Designing a minibinder against a bacterial terminase small subunit

A tryptophan stands out on one helix of this target, a bacterial terminase small subunit (possibly just one domain of it), at a site rich in lysine and arginine.

Target sequence: MHIVSPLGQPPRYDSAWPIILDAIADGSSLKSALRLLNPCPSYSWAKKQLRNDPELKAAYREAQQDRADRLAEQLIELADTPMPEGLDGPSKSAWVQKLRVQIDVRKWTAAKLHPRTYGERLDVSVTETQISITAALAEAERRVIEGKLIDMGE

Starting binder, 93 residues: SEEDQEEFIEELADIILDILDSDLDDPKNLERAEAILEAAMRIAAALESGDVTIEEFAAFIDIIEEIDPDLAEEVRRAISDFFRSIAERSRSQ

Here is the predicted structure of the unmutated complex.
């Protein structure tokens, strides 16, 4: 659902922010959350609102704690994602690089937003309950190396 | 300035998280995403160790400016507020 201000004016606080905060709590960046609105407010508009409204800023920070939890959950899903079949060597390499970025972004963001839970211990916490993310990346990298050797006719 | 450092780190985290919305199957976007992630992690580490320089902030802003000028403006503002806060605390002590 899109919230639109009449006459092209920026969305009003009571209309836009529940949608924005729900998206943030579900794992989105602020820029991505703003794209749910039509017209899409600017990043500067949103930051100005946060600077000028302490209650809104407190709600934003609460949503960011939920975001960190969601990102940590998504790491488990990524660790279980198999490499697609039929990729050539360069495509396997690209897929692994993409997976690494997806993992690193989530790890770093969760650690910075919720350091008490996800600080320097994030890999330990996720690994103790699920498949090791480090092992999943190592396995994907091994498959890339093996694929490159096959492609070279070795 | 722990609070101001936290706010800047939150801004970096949001910028980095937005990387996930780009089409990472496009090699240009993937290369750019890796560069942004590495730069943001370096800035955050330097802030946490107390060793960050103005040149490091300027380099990071230049990367962001090329992608999103509105975002770069807000990063500049956050950096200014960070340094202003440090200067104000020095005077009160």
């Amino acid at each position: 659902m899109h919230i639109v201000s009449p006459l092209g004016q920026p969305p009003r606080y009571d209309s836009a922010w529940p949608i924005i905060l729900d998206a943030i709590a579900d794992g989105s960046s602020l820029k991505s959350a703003l794209r749910l609105l039509n017209p899409c407010p600017s990043y500067s508009w949103a930051k100005k609102q946060l600077r000028n409204d302490p209650e809104l800023k407190a709600a934003y920070r609460e949503a960011q704690q939920d975001r960190a939890d969601r990102l940590a959950e998504q790491l488990i899903e990524l660790a279980d994602t198999p490499m697609p079949e039929g990729l050539d060597g360069p495509s396997k390499s690209a897929w692994v690089q993409k997976l690494r970025v997806q993992i690193d972004v989530r790890k770093w963001t969760a650690a910075k937003l919720h350091p008490r839970t996800y600080g320097e211990r994030l890999d330990v916490s996720v690994t103790e309950t699920q498949i090791s993310i480090t092992a999943a990346l190592a396995e994907a990298e091994r498959r890339v190396i093996e694929g490159k050797l096959i492609d070279m006719g070795e | 300035s722990e609070e101001d450092q936290e706010e800047f780190i939150e801004e970096l985290a949001d910028i980095i998280l937005d990387i996930l919305d780009s089409d990472l199957d496009d090699p240009k976007n993937l290369e750019r995403a890796e560069a942004i992630l590495e730069a943001a992690m370096r800035i955050a580490a330097a802030l946490e160790s107390g060793d960050v320089t103005i040149e490091e902030f300027a380099a990071f802003i230049d990367i962001i400016e090329e992608i999103d000028p509105d975002l770069a403006e807000e990063v500049r503002r956050a950096i200014s507020d960070f340094f202003r806060s440090i200067a104000e605390r020095s005077r009160s002590q």

All structures and binding outcomes here are computer predictions, with nothing measured.

That tryptophan is the target's Trp108. The binder's first helix runs along the site, flanked by its second and fourth helices. Every change is made to the binder, and each trial is compared with the running best, initially the starting design.

1. What would you expect from L17T, in the first helix? Expect stronger binding. Leu17 rests against the target's Ser29, Arg67 and Leu71, while the smaller Thr17 hydrogen-bonds to Arg67 and lies against it and Thr109. A hydroxyl plausibly suits this partly polar spot, though the binder also shifts and its Asp14 gains a hydrogen bond to the target's Gln64. This becomes the running best.

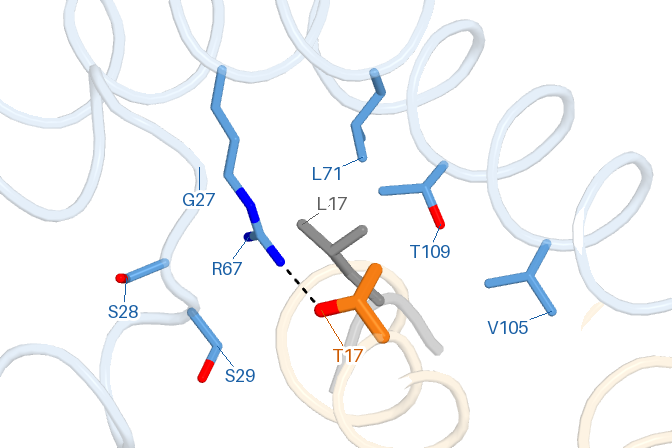
L17T near the target's Ser29, Arg67 and Thr109, with the old side chain gray, the new one orange and target residues blue. The close-ups each come from a single predicted structure, whose polar contacts are dashed; some don't hold up in repeat predictions, and the text doesn't count them.

2. What happens to binding in the A13F+I15M+D25N variant? It is predicted to fall. Phe13 keeps alanine's contacts with the target's Trp108 and Thr109 and adds Lys112, and Met15 leans more fully on the target's Tyr43. In the loop, Asn25 reduces a salt bridge with the target's Lys98 to a hydrogen bond. The binder's Leu12, Ile16 and Leu37 all lose Trp108, perhaps crowded off by the new ring. The changes are dropped.

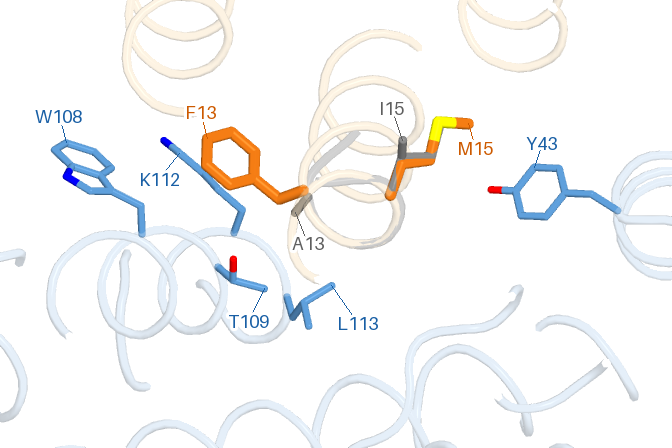
A13F and I15M with the target's Tyr43, Trp108, Thr109 and Lys112.

3. Verdict on A13R+A40V+M41A? Strongly detrimental, by prediction. All three original residues touch the target's Trp108. Afterward Arg13 lies on the target's Leu113, Val40 only grazes the tryptophan, and Ala41 meets the target's Ile133 in a shifted pose. Disrupting the cluster around the ring is a likely cause, though no single change can be blamed. None is kept.

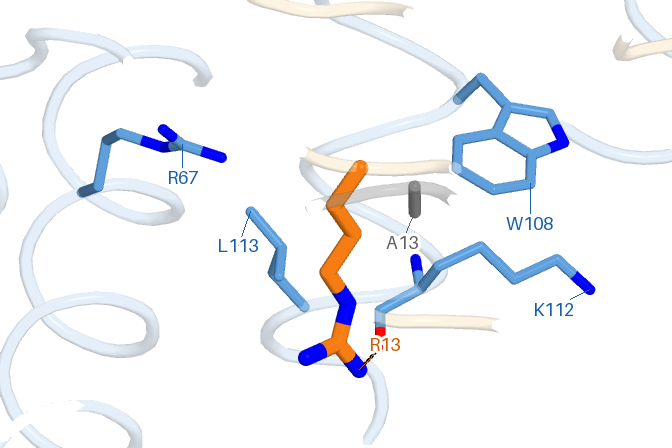
A13R near the target's Trp108, Lys112 and Leu113, with the old binder laid onto the new pose.

4. Can I order E11D+E74N without worrying about losing binding? Yes, predicted binding improves. Asp11 keeps glutamate's salt bridge to the target's Lys47 but gives up a hydrogen bond to Tyr43. In the fourth helix, Asn74 trades a salt bridge with the target's Lys31 for contact with Tyr43, which the binder's Ile15 now also packs against. The shorter side chains may let the binder settle around that ring. Both join the running best.

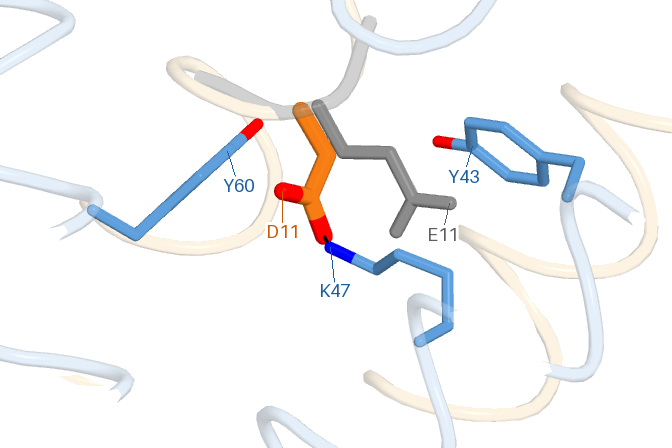
E11D beside the target's Tyr43, Lys47 and Tyr60.

5. What would you expect if M41Q+I63L+R77I were applied? Expect tighter binding. Gln41 lies on the target's Trp108 as methionine did, and position 63, in the third helix, makes no lasting target contact either way. Ile77 keeps arginine's contacts with the target's Tyr43 and Lys47, adds Ser44, and removes a positive charge close to Arg51. Relieved repulsion is a reasonable explanation, although R77I is not tested alone. All three are carried forward.

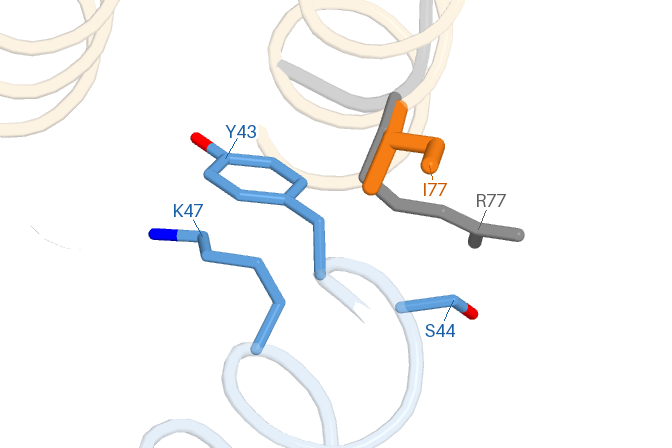
R77I with the target's Tyr43, Ser44 and Lys47.

6. How does binding respond to D18H+D21E+L24V? It goes down in the model. Asp18 hydrogen-bonds to the target's Ser29, whereas His18 merely brushes Lys31 and Arg35. Glu21 preserves the hydrogen bond to the target's Ser32, and Val24 still touches its Lys98. Position 18 is therefore the main suspect, and the running best stands.

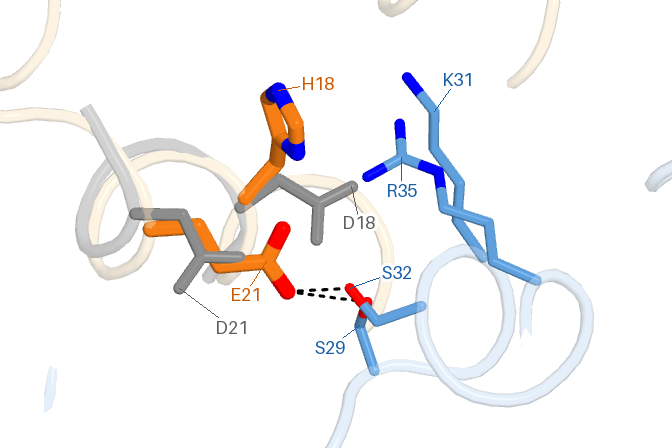
D18H and D21E near the target's Ser29, Lys31, Ser32 and Arg35.

7. And the verdict on E10A? Predicted to be neutral. Alanine gives up Glu10's salt bridge to the target's Arg61 and scarcely reaches anything. The binder's Glu7 also pairs with Arg61 in the running best, which may make this bridge dispensable. The change is not kept.

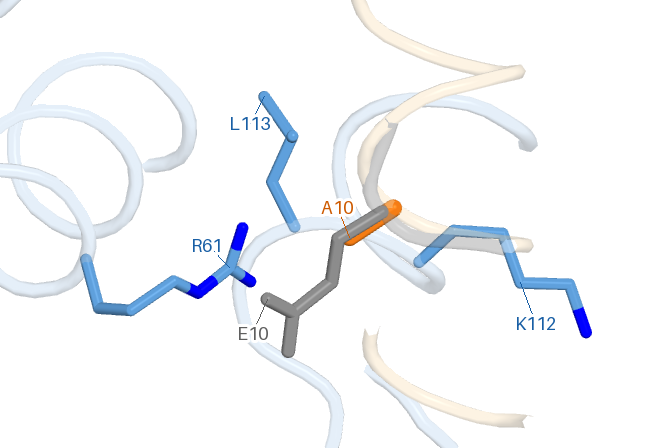
E10A near the target's Arg61, Lys112 and Leu113.

8. Could I order T17Y without losing binding? Yes, predicted binding holds about steady. Tyrosine loses the hydrogen bond to the target's Arg67 but covers its Leu71, Val105 and Thr109. The binder's Asp21 gains a salt bridge to the target's Arg106, while a few nonpolar contacts disappear elsewhere. Gains and losses appear to cancel, and Thr17 stays.

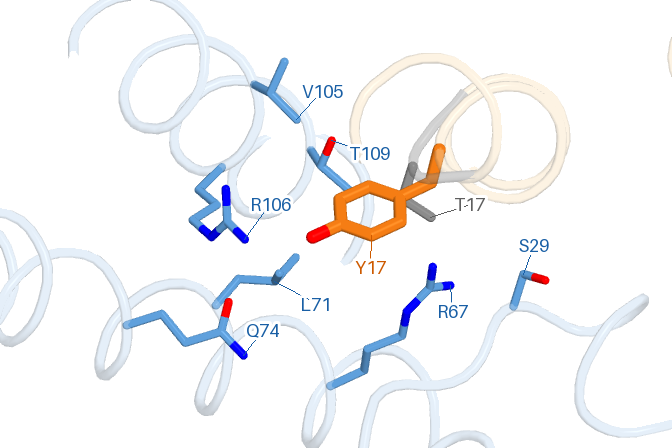
T17Y among the target's Arg67, Leu71, Val105 and Thr109.

9. What would you expect of T17Y+D18H+L24V? Expect much weaker binding. Tyr17 again leaves the target's Arg67 for Leu71 and Val105, and now hydrogen-bonds to Arg106. His18 keeps a bond to the target's Ser29 and adds one to Ser32, while Val24 touches Val101 as well as Lys98. These richer contacts do not explain the drop, though the lost negative charge at 18 might. The variant is set aside.

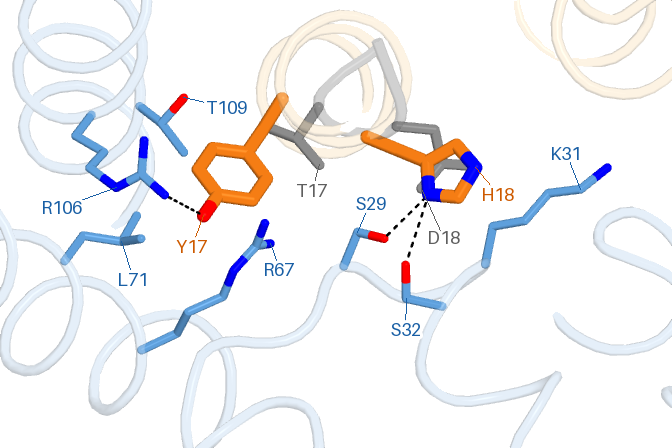
T17Y and D18H with the target's Ser29, Lys31, Ser32 and Arg106.

10. What happens to binding with T17F? It is predicted to stay about level. Like tyrosine, phenylalanine exchanges the bond to the target's Arg67 for packing on Leu71, Val105 and Thr109. Tyrosine's hydroxyl thus seems to add little, and threonine's hydrogen bond looks replaceable by a ring. The running best is unchanged.

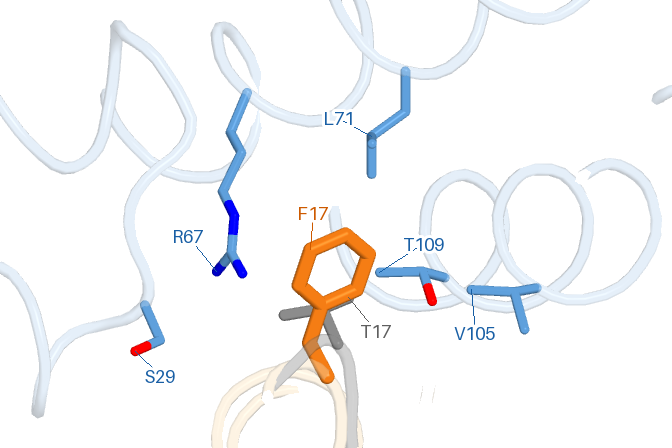
T17F among the target's Arg67, Leu71, Val105 and Thr109.

11. Verdict on E10A+T17Y+L24V? Roughly neutral in the model. Ala10 forfeits the bridge to the target's Arg61, Tyr17 makes the same exchange as before, and Val24 keeps the target's Lys98 while adding Gln102. The pose shifts, but nothing is carried forward. Since Tyr17 and Val24 are tolerated together here, suspicion for trial 9 falls on His18.

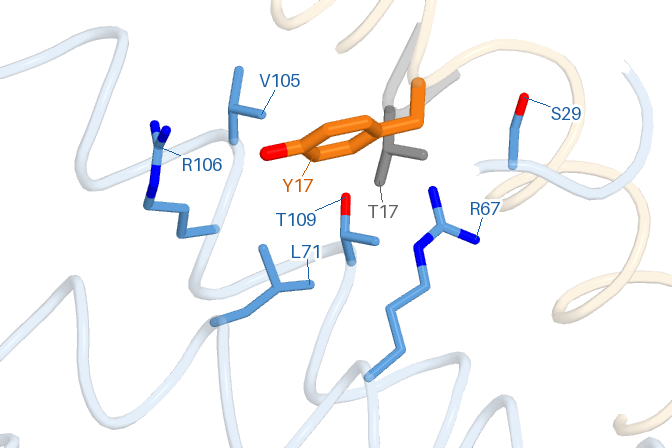
T17Y with the target's Arg67, Leu71, Val105 and Arg106.

12. Is E10A+T17Y safe to order? Yes, binding is expected to hold. The bonds to the target's Arg61 and Arg67 go, the ring meets its Leu71, Val105 and Thr109, and the pose moves. Matching trial 11 suggests that leucine and valine serve about equally at binder position 24. The running best remains.

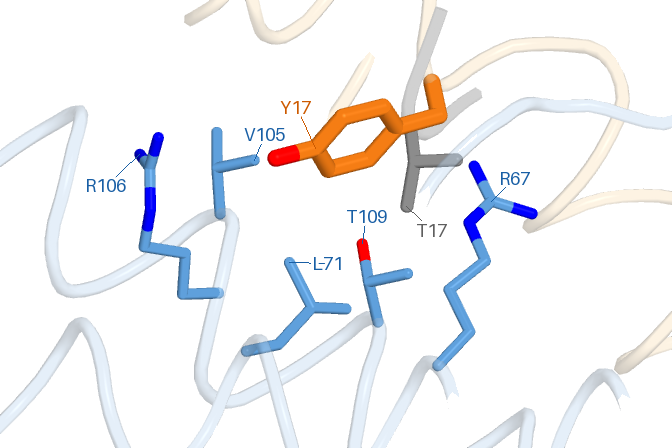
T17Y near the target's Leu71, Val105 and Thr109, with the old binder laid onto the new pose.

13. What would you expect from I16V+D21N+E34Q? Expect roughly unchanged binding. Each residue keeps its partner on the target: Val16 touches Trp108, Asn21 hydrogen-bonds to Ser32, and Gln34, in the second helix, rests on Val101. Those contacts need no negative charge, which may explain why two acids can go, even as the binder's Ala44 slips off Trp108. The changes are not adopted.

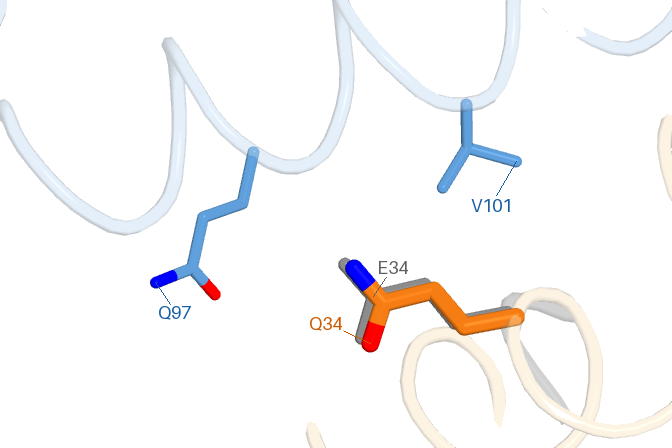
E34Q beside the target's Gln97 and Val101.

14. Where does binding go in the D21E+E34A variant? It stays about the same in the prediction. Glu21 keeps the bond to the target's Ser32 and reaches Arg35 for a salt bridge, while Ala34 nearly loses the target's Val101. The effects may offset each other, or both may be small. Neither change is kept.

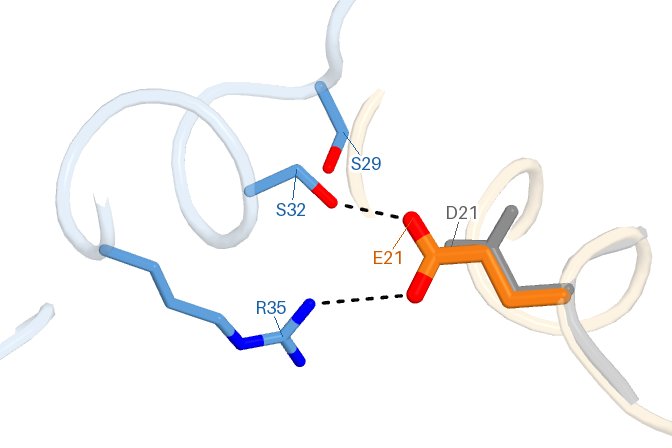
D21E near the target's Ser32 and Arg35, with the old binder laid onto the new pose.

15. Verdict on T17Y+D18H? Predicted to be strongly detrimental. As in trial 9, Tyr17 swaps its bond to the target's Arg67 for one to Arg106, and His18 bonds to Ser29 and Ser32 while lying against Lys31. T17Y alone is neutral, so this isolates D18H as harmful, at least beside Tyr17. Despite histidine's extra contacts, a small acid probably fits better near the target's positive Lys31 and Arg35. The binder keeps Thr17 and Asp18.

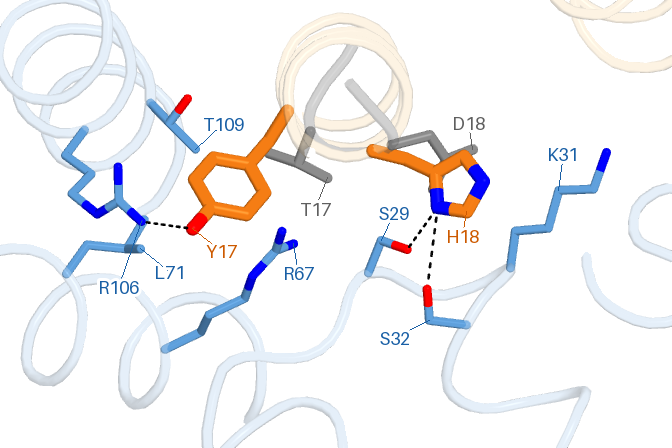
T17Y and D18H among the target's Ser29, Lys31, Ser32 and Arg106.

16. Can I order I9E+D18N+L20Q without risking binding? No, predicted binding drops sharply. Glu9 still lies against the target's Lys112, but Asn18 loses Ser29 and finds no stable partner. Gln20 leaves the target's Val105 and Arg106 to hydrogen-bond with Arg67 and the Gly27 backbone. The pose shifts, taking the binder's Ala13 off the target's Trp108 and Thr109. Losing both an acid and a nonpolar anchor could explain this, but their shares are unknown. All three are discarded.

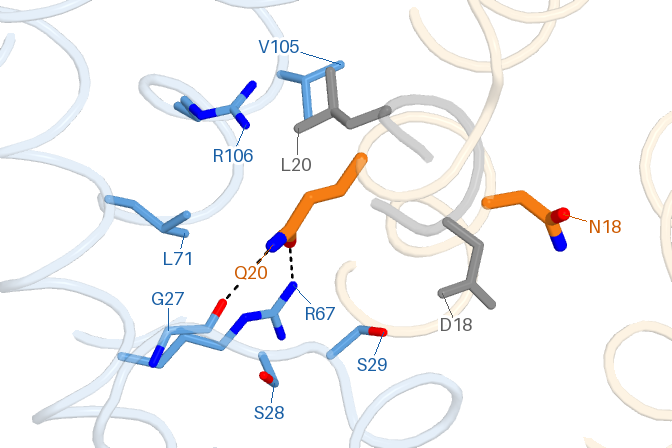
L20Q and D18N near the target's Gly27, Ser29, Arg67 and Val105.

The overall best comes from trial 5 and carries E11D+L17T+M41Q+I63L+E74N+R77I. It is predicted to bind far better than the start, with a confidently modelled interface.

Final sequence: SEEDQEEFIEDLADIITDILDSDLDDPKNLERAEAILEAAQRIAAALESGDVTIEEFAAFIDLIEEIDPDLAENVRIAISDFFRSIAERSRSQ

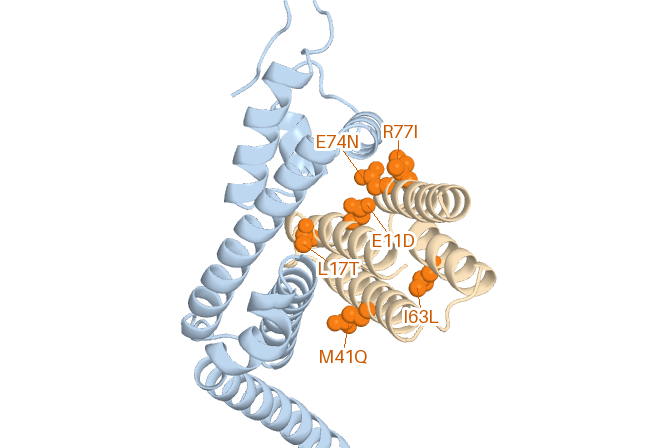
The final complex, with the target pale blue, the binder pale orange and side chains that differ from the start as orange spheres.

The predictions favor a close-fitting, mostly nonpolar cradle for the target's Trp108, built from binder Leu12, Ala13, Ile16, Leu37, Ala40, Gln41 and Ala44, with Ile19 and Leu20 covering the target's Val105. At binder position 17, threonine beats leucine, and aromatic rings do about as well as threonine. Around the target's Tyr43, the favored set is binder Ile15, Asn74 and an uncharged Ile77.

Binder acids meet the basic rim: Glu7 pairs with the target's Lys57 and Arg61, Asp11 with Lys47, Asp14 with Arg67, Asp25 with Lys98 and Glu48 with Lys112. Binder Asp18, bonded to the target's Ser29, is especially worth keeping, since every variant replacing it fares worse. Binder positions 10, 21, 24 and 34 tolerate the substitutions tried. The predictions argue against histidine at 18 and, less surely because those changes come in groups, against bulk at 13, a polar residue at 20 and a positive charge at 77.